Biochemist: The target is a DUF4186 domain-containing protein: MSDYRKYKEIYKKLIKSKFRAKFQLNKQNKEYINDKGIDKIQTHAFEFLNTRIKPDFIKNDGKQTYMKGHPVFIAQHATATCCRECIEKWHDFPKNRELNDKEIEYLVGPIMFWINIQMMD

The starting binder is a nanobody, numbered sequentially rather than by an antibody scheme: QLQLVESGGGLVQAGGSMRLSCAASRNVKDYNIGWHRQAPGKQRELVAKIIFWKTDYADSVKGRFTISRDNTKNTVYLQMNSLKVEDTAVYYCAAEPLLEDVEYWGQGTQVTVSS

Modelled complex:
Amino acid sequence: MSDYRKYKEIYKKLIKSKFRAKFQLNKQNKEYINDKGIDKIQTHAFEFLNTRIKPDFIKNDGKQTYMKGHPVFIAQHATATCCRECIEKWHDFPKNRELNDKEIEYLVGPIMFWINIQMMD
Amino acid sequence: QLQLVESGGGLVQAGGSMRLSCAASRNVKDYNIGWHRQAPGKQRELVAKIIFWKTDYADSVKGRFTISRDNTKNTVYLQMNSLKVEDTAVYYCAAEPLLEDVEYWGQGTQVTVSS
């Protein structure tokens, strides 16, 4: 049984950061999510983390998550899952090695939890 | 206040099926909603939960129970198949708002599985 309480706790910490708290989904982002369905968005989040974030910081050579476009990119900035330095600081996964599959599965949680909050109301 | 009303419990023979319903007074999509159960003399245990993007099950019910949600009816369901005597318990619906540290509980519905 997964423990989503950890997602709620990191969310509460993230909204205390002025930088992280400024990110939000606009109407077009929400329409995209509704059109694609949440399962597809979760798949996109997994794919983006696996391809852009999983490599270690040195091999990733400063690749960044885009600031606009796909709602998952926005969510990654809001949840500090956008780069290896942010992930080390906020999620305690070292930046000097490749992330493993369990760490990637974990990082999908904060992203999807944040999106869930954005889709409320 | 969120109100939760369980229904669908009763007596069933081992190997049978039953569906529990949890009707909520507010949008179920805004909550982490789950089913818990408490057998006589046992501690209450989580059975299944559903939130926006995922479902989770206790190991003892995986493959037999399915949690689902109907947002238009503000109702969460627990489909219980291949019931065993050890599934006998009072089943409670519980909900936790995504943004608050409070839990809402229904009154419970008795499920009795006879051999």
């Amino acid at each position: 049984m997964s423990d989503y309480r950890k997602y709620k706790e990191i969310y509460k910490k993230l909204i205390k950061s002025k930088f992280r708290a400024k990110f939000q989904l606009n109407k077009q982002n929400k329409e995209y999510i509704n059109d694609k369905g949440i399962d597809k968005i979760q798949t996109h989040a997994f794919e983006f983390l696996n391809t852009r974030i999983k490599p270690d910081f040195i091999k990733n050579d400063g690749k960044q998550t885009y600031m606009k476009g796909h709602p998952v990119f926005i969510a990654q900035h809001a949840t500090a899952t956008c780069c290896r330095e942010c992930i080390e600081k906020w999620h305690d996964f070292p930046k000097n090695r490749e992330l493993n599959d369990k760490e990637i599965e974990y990082l999908v949680g904060p992203i999807m939890f944040w999106i869930n909050i954005q889709m409320m109301d | 206040q969120l109100q939760l009303v369980e229904s669908g419990g009763g007596l069933v023979q081992a190997g049978g099926s039953m569906r529990l319903s949890c009707a909520a007074s507010r949008n179920v999509k805004d909550y982490n909603i789950g089913w818990h159960r408490q057998a006589p003399g046992k501690q209450r245990e989580l059975v299944a939960k559903i939130i926006f993007w995922k479902t989770d099950y206790a190991d003892s019910v995986k493959g037999r129970f399915t949690i689902s949600r109907d947002n238009t009816k503000n109702t969460v369901y627990l489909q219980m198949n291949s019931l065993k005597v050890e599934d006998t318990a009072v089943y409670y619906c519980a909900a936790e708002p995504l943004l608050e540290d409070v839990e809402y509980w229904g009154q419970g519905t008795q499920v009795t599985v006879s051999s």

Where does it sit?

Structural biologist: All the structures and binding outcomes here are computed predictions, not measurements. The nanobody covers a mostly helical site. The target offers aromatic and aliphatic surface through Tyr4, Tyr7, Met112, Phe113, Ile117 and Met120, and positive charge through Arg5, Lys8 and Lys12. Each step mutates the template, meaning the best design so far.

Biochemist: With valine in place of Leu98, would the binder hold on more firmly?

Structural biologist: No, less firmly, by prediction. In CDR3, Leu98 lies against the target's Phe113, Asn116, Ile117 and Met120. The shorter valine keeps only Phe113 and Ile117, so reach seems to matter in this pose.

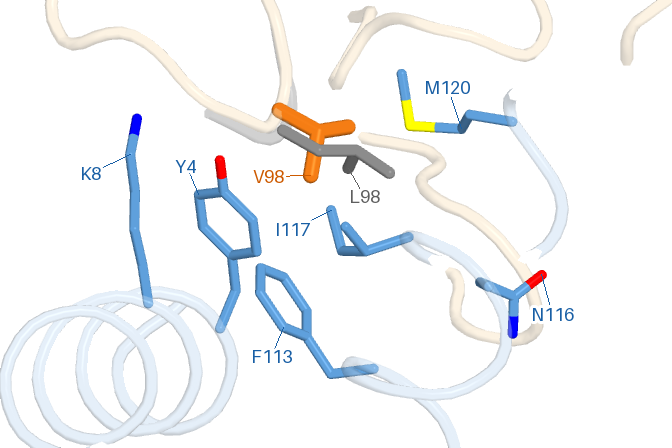
Valine (orange) in place of Leu98 (gray), with target residues in blue, including Phe113, Asn116, Ile117 and Met120. Each close-up shows one of several predicted models, with close polar atoms joined by dashes; the text counts only contacts that most of the models share.

Biochemist: Can a variant with valine in place of Ile51 out-bind the template?

Structural biologist: No, it is predicted to fall short. This CDR2 isoleucine rests on the target's Tyr4. Trimming a carbon may loosen that fit, but the variant has no reliable pose to check.

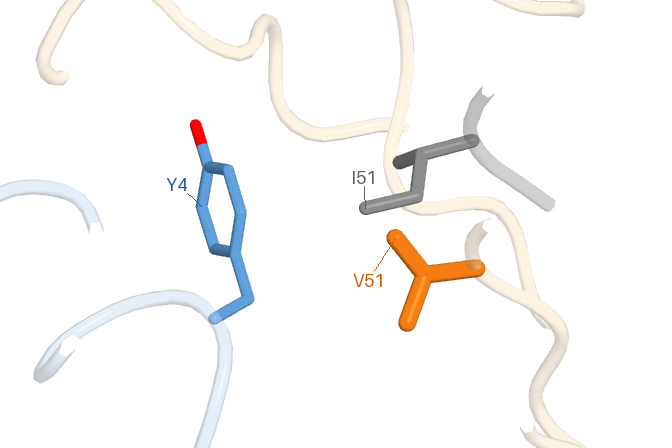
Valine in place of Ile51, with the target's Tyr4.

Biochemist: Judge glutamate in place of Asp30 together with valine in place of Ile51. Does binding drop?

Structural biologist: Yes, predicted binding drops steeply. Asp30, in CDR1, touches the target's Met120, while Ile51 meets its Tyr4. Glutamate seems to add to valine's cost, though the placement is too uncertain to say how.

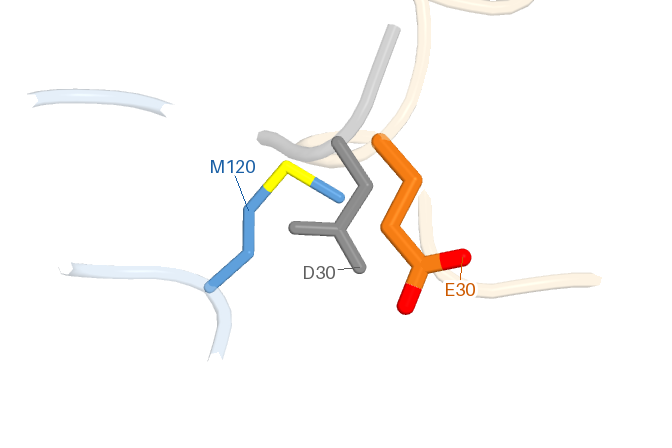
Glutamate in place of Asp30, with the target's Met120.

Biochemist: What would you anticipate from glutamine in place of Lys54?

Structural biologist: A decline in computed binding. Either side chain at this CDR2 position only grazes the target's Tyr7. Elsewhere, the binder's Leu98 loses the target's Asn116, but the local contacts don't explain the result.

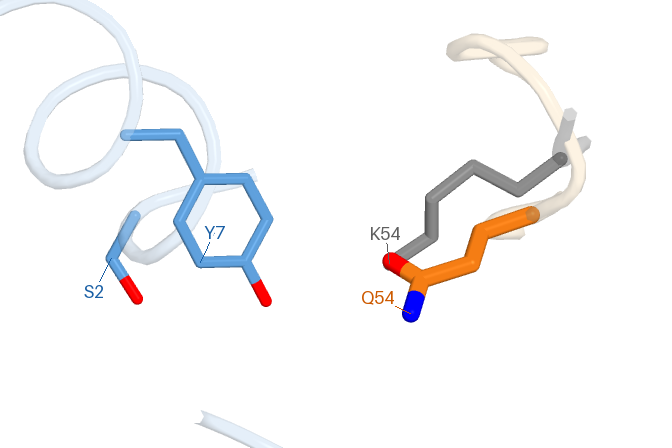
Glutamine in place of Lys54, with the target's Ser2 and Tyr7.

Biochemist: Tell me plainly whether phenylalanine in place of Asn32 helps or harms.

Structural biologist: It harms predicted binding. Asn32, in CDR1, touches and hydrogen-bonds to the target's Tyr4. Phenylalanine meets both Tyr4 and Phe113 but cannot form that bond. The binder's Asp30 also loses the target's Met120, and its Leu98 loses Phe113 and Asn116, suggesting that the ring displaces useful packing.

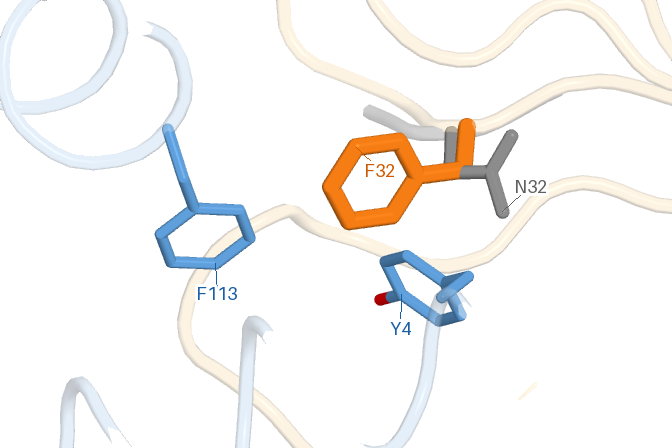
Phenylalanine in place of Asn32, with the target's Tyr4 and Phe113.

Biochemist: Would glutamate in place of Asp30, plus valine in place of Leu98, give a firmer hold?

Structural biologist: No, a weaker one is predicted. Glutamate keeps the target's Met120, but valine exchanges leucine's packing for a backbone hydrogen bond to the target's Tyr4. The binder's Phe52 and Leu99 pick up target Ile117 and Phe113 respectively, while its Pro97 loses a backbone bond to target Lys8. The gains apparently don't cover the losses.

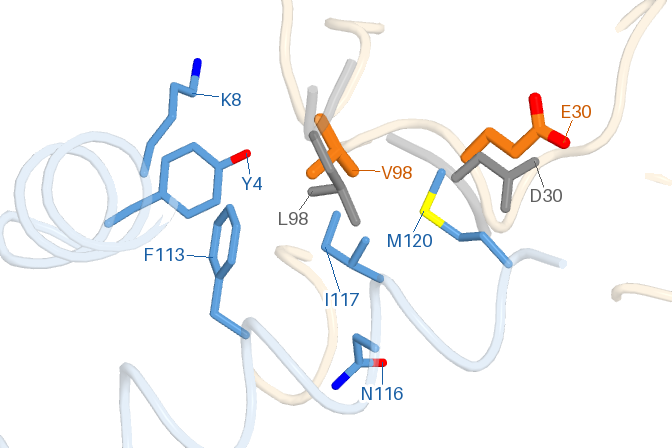
Valine in place of Leu98 and glutamate in place of Asp30, with target residues including Tyr4, Lys8, Phe113 and Met120.

Biochemist: Can tyrosine in place of Glu96 beat the template?

Structural biologist: No, it falls far short in the prediction. Glu96, in CDR3, lies against the target's Tyr4 and forms salt bridges with its Arg5 and Lys8. No dependable pose emerges for tyrosine, but losing the negative charge is a likely cause.

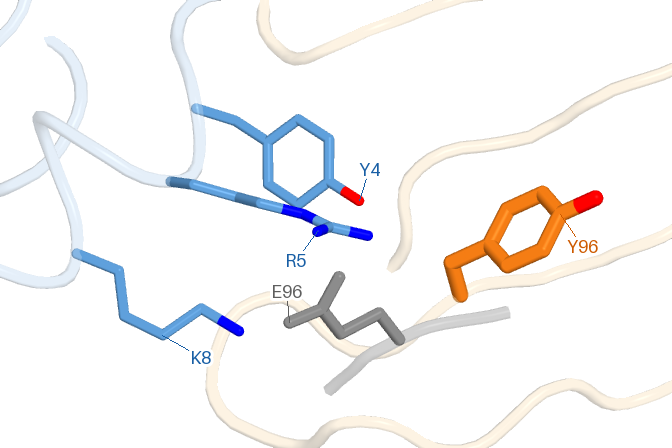
Tyrosine in place of Glu96, with the target's Tyr4, Arg5 and Lys8.

Biochemist: Judge phenylalanine in place of Trp53. Does binding drop?

Structural biologist: Yes, modelled binding drops sharply. This CDR2 tryptophan spans the target's Tyr7, Met112 and Phe113. A smaller ring may be unable to bridge them, although the variant cannot be placed with confidence.

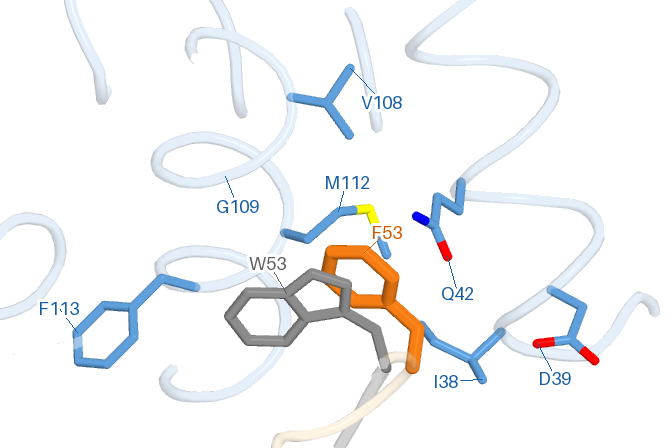
Phenylalanine in place of Trp53, laid onto the earlier pose, with target residues including Gly109, Met112 and Phe113.

Biochemist: And what would you expect from tyrosine in place of Trp53?

Structural biologist: A predicted decline. Tyrosine keeps the target's Met112 but trades Tyr7 and Phe113 for Ile38 and Gln42. Among other shifts, the binder's Leu98 loses target Phe113 and its Asp56 loses target Met1. Both replacements suggest that tryptophan's broad ring system suits this patch.

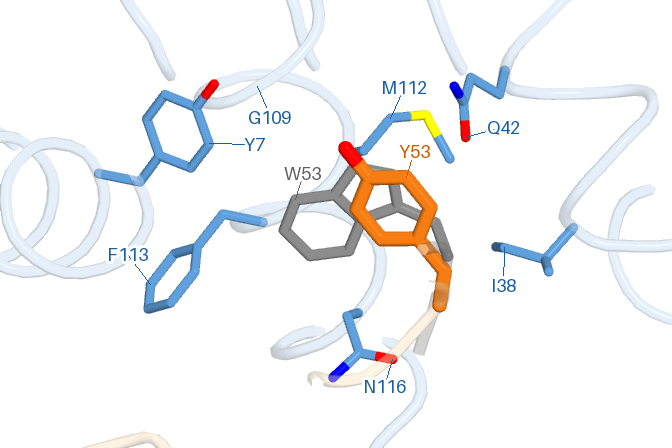
Tyrosine in place of Trp53, with target residues including Tyr7, Ile38, Gln42, Met112 and Phe113.

Biochemist: Does tryptophan in place of Asp30, with aspartate in place of Lys54, help or harm?

Structural biologist: It harms predicted binding badly. The original residues touch the target's Met120 and skim its Tyr7, respectively, and the variant has no trustworthy pose. Added bulk at 30 or an acid near aromatic surface at 54 could be responsible; this step cannot separate them.

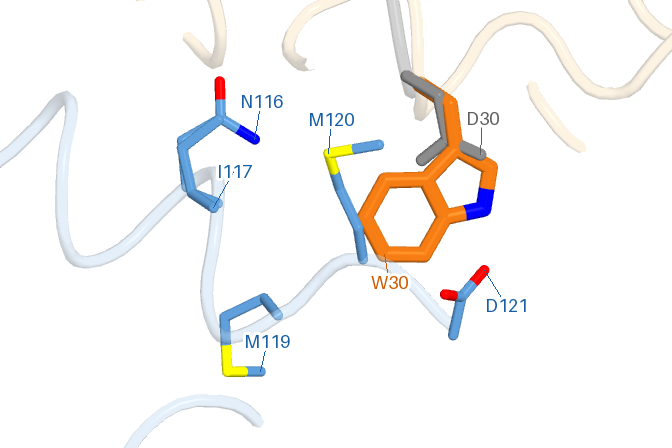
Tryptophan in place of Asp30, laid onto the earlier pose, with target residues including Met120 and Asp121.

Biochemist: Would aspartate in place of Ile51 make the binder hold more firmly?

Structural biologist: No, far less firmly, the predictions say. Isoleucine offers the target's Tyr4 a nonpolar surface, whereas aspartate is shorter and costly to bury. The new pose is uncertain, but alongside valine this suggests that both size and hydrophobicity matter here.

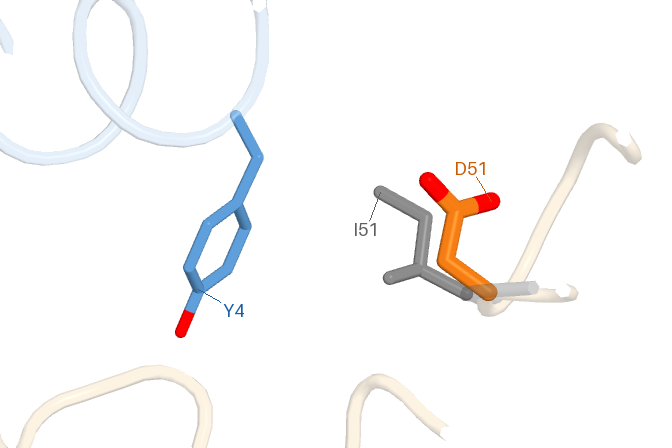
Aspartate in place of Ile51, with the target's Tyr4.

Biochemist: Can the variant with glutamate in place of Leu98 out-bind the template?

Structural biologist: No, it is computed to fall far short. It yields no convincing pose, plausibly because the target's Phe113, Ile117 and Met120, which accommodate leucine, offer a carboxylate nothing to replace the water it must shed.

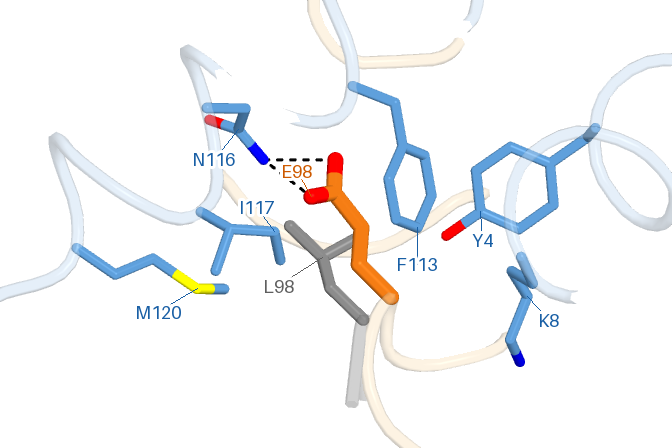
Glutamate in place of Leu98, with target residues including Phe113, Ile117 and Met120.

Biochemist: Judge leucine in place of Lys54. Does binding drop?

Structural biologist: No, predicted binding climbs substantially, and this becomes the template. Where lysine only brushes the target's Tyr7, leucine nestles against Tyr4, Tyr7 and Phe113. Since glutamine also removes the charge yet fares worse, nonpolar packing is the likely benefit.

The pose shifts too. The binder's Phe52 gains target Ile117 and Met120, and the backbone bond to target Lys8 passes from the binder's Pro97 to Leu98. Meanwhile, Leu98 and its neighbor Leu99 release the target's Asn116 and Ile117, respectively.

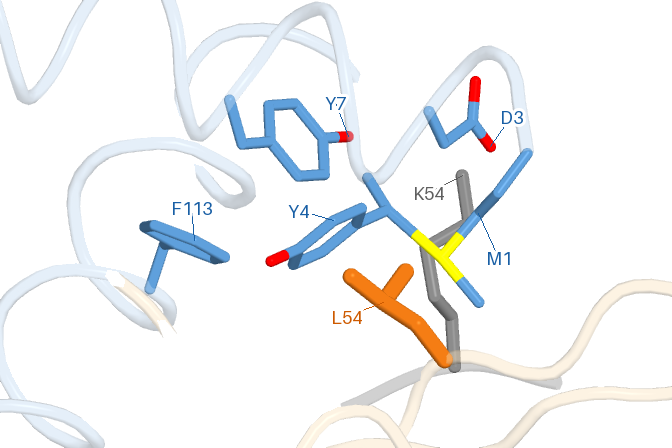
Leucine in place of Lys54, with the old binder laid onto the new pose and target residues including Tyr4, Tyr7 and Phe113.

Biochemist: On this template, what would you anticipate from valine in place of Ile51?

Structural biologist: A decline in predicted binding again. Valine still touches the target's Tyr4, but the binder's Phe52 loses target Ile117 and Met120, and its Leu54 loses target Phe113. CDR3 gains salt bridges to the target's Arg5 and Lys8 and a backbone bond, apparently without compensating. Isoleucine may help position its CDR2 neighbors.

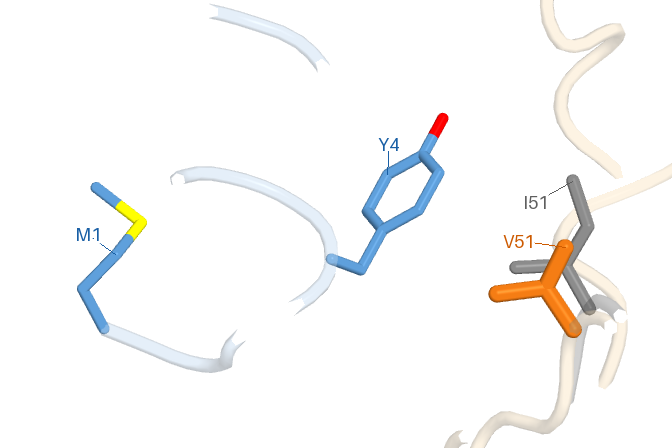
Valine in place of Ile51, with the target's Met1 and Tyr4.

Biochemist: Plainly, does threonine in place of Asp30, with methionine in place of Phe52, help or harm?

Structural biologist: It greatly harms modelled binding. The binder's Phe52 lies across the target's Phe113, Asn116, Ile117 and Met120, and its Asp30 touches that same Met120. Flexible methionine may be a poor substitute for the ring, but with paired mutations and no reliable pose, neither can be singled out.

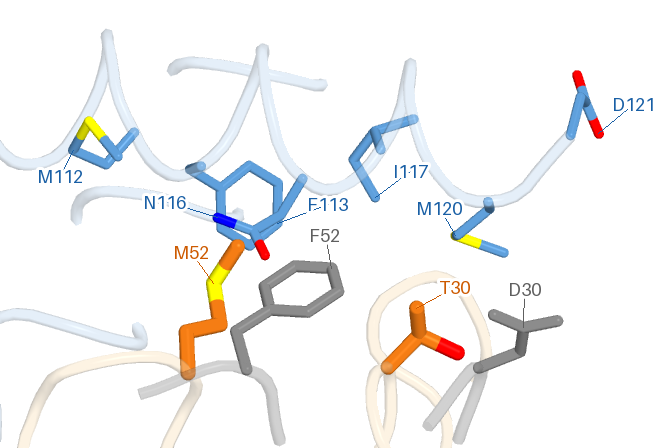
Methionine in place of Phe52 and threonine in place of Asp30, with target residues including Phe113, Ile117, Met120 and Asp121.

Biochemist: Would this template hold more firmly with glutamate in place of Asp30 and valine in place of Leu98?

Structural biologist: Yes, more firmly by prediction, and both are kept. Asp30 sits near the target's like-charged Asp121; glutamate retains target Met120 without that close approach, possibly easing repulsion. Valine gives up the target's Tyr4 but keeps Phe113, Ile117 and the backbone bond to Lys8.

The binder's Glu96 now touches and hydrogen-bonds to target Tyr4, and its Leu99 regains target Ile117. In exchange, its Asn27 and Lys29 lose polar links to target Asp121, and its Leu54 loses target Phe113. Neither mutation can take the credit alone. The same pair lowers predicted binding with Lys54 present, so its value seems to depend on the pose that comes with Leu54.

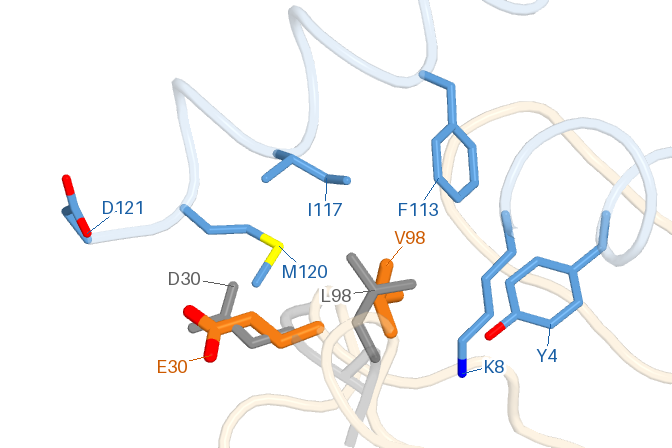
Valine in place of Leu98 and glutamate in place of Asp30, with the target's Tyr4, Lys8, Phe113, Ile117, Met120 and Asp121.

Biochemist: Which design comes out best overall?

Structural biologist: The one carrying Glu30, Leu54 and Val98. Its interface is confidently modelled, and it is predicted to bind far better than the start: QLQLVESGGGLVQAGGSMRLSCAASRNVKEYNIGWHRQAPGKQRELVAKIIFWLTDYADSVKGRFTISRDNTKNTVYLQMNSLKVEDTAVYYCAAEPVLEDVEYWGQGTQVTVSS

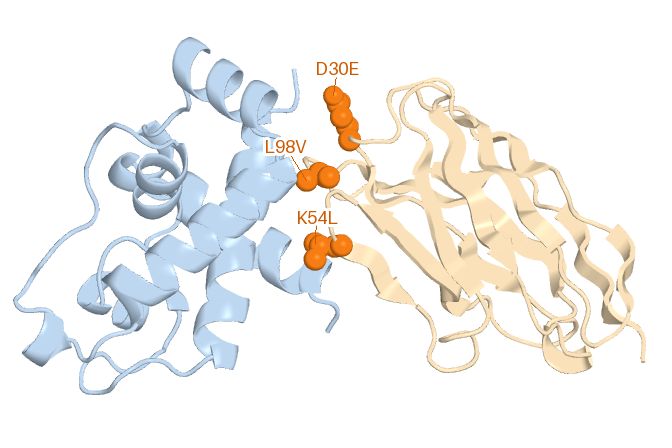
The final complex, with the target pale blue, the binder pale orange and the changed side chains Glu30, Leu54 and Val98 as orange spheres.

Biochemist: So what does this target want from a binder?

Structural biologist: The predictions favor a hydrophobic CDR2: isoleucine at 51 against the target's Tyr4, phenylalanine at 52 along its Phe113 to Met120 surface, tryptophan at 53 bridging its Tyr7, Met112 and Phe113, and leucine at 54 against its Tyr4 and Tyr7.

In CDR3, they favor aliphatic residues at 98 and 99 over the target's Ile117, and an acid at 96 facing its Lys8. The binder's Asp101 also pairs with target Lys8 and Lys12, though no step tests it. In CDR1, asparagine fares better than phenylalanine at 32, and glutamate at 30 is favored together with Val98 only once Leu54 is present.

They argue against acids at 51 or 98, a shorter side chain at 51, smaller rings at 53, polar residues at 54 and tyrosine at 96.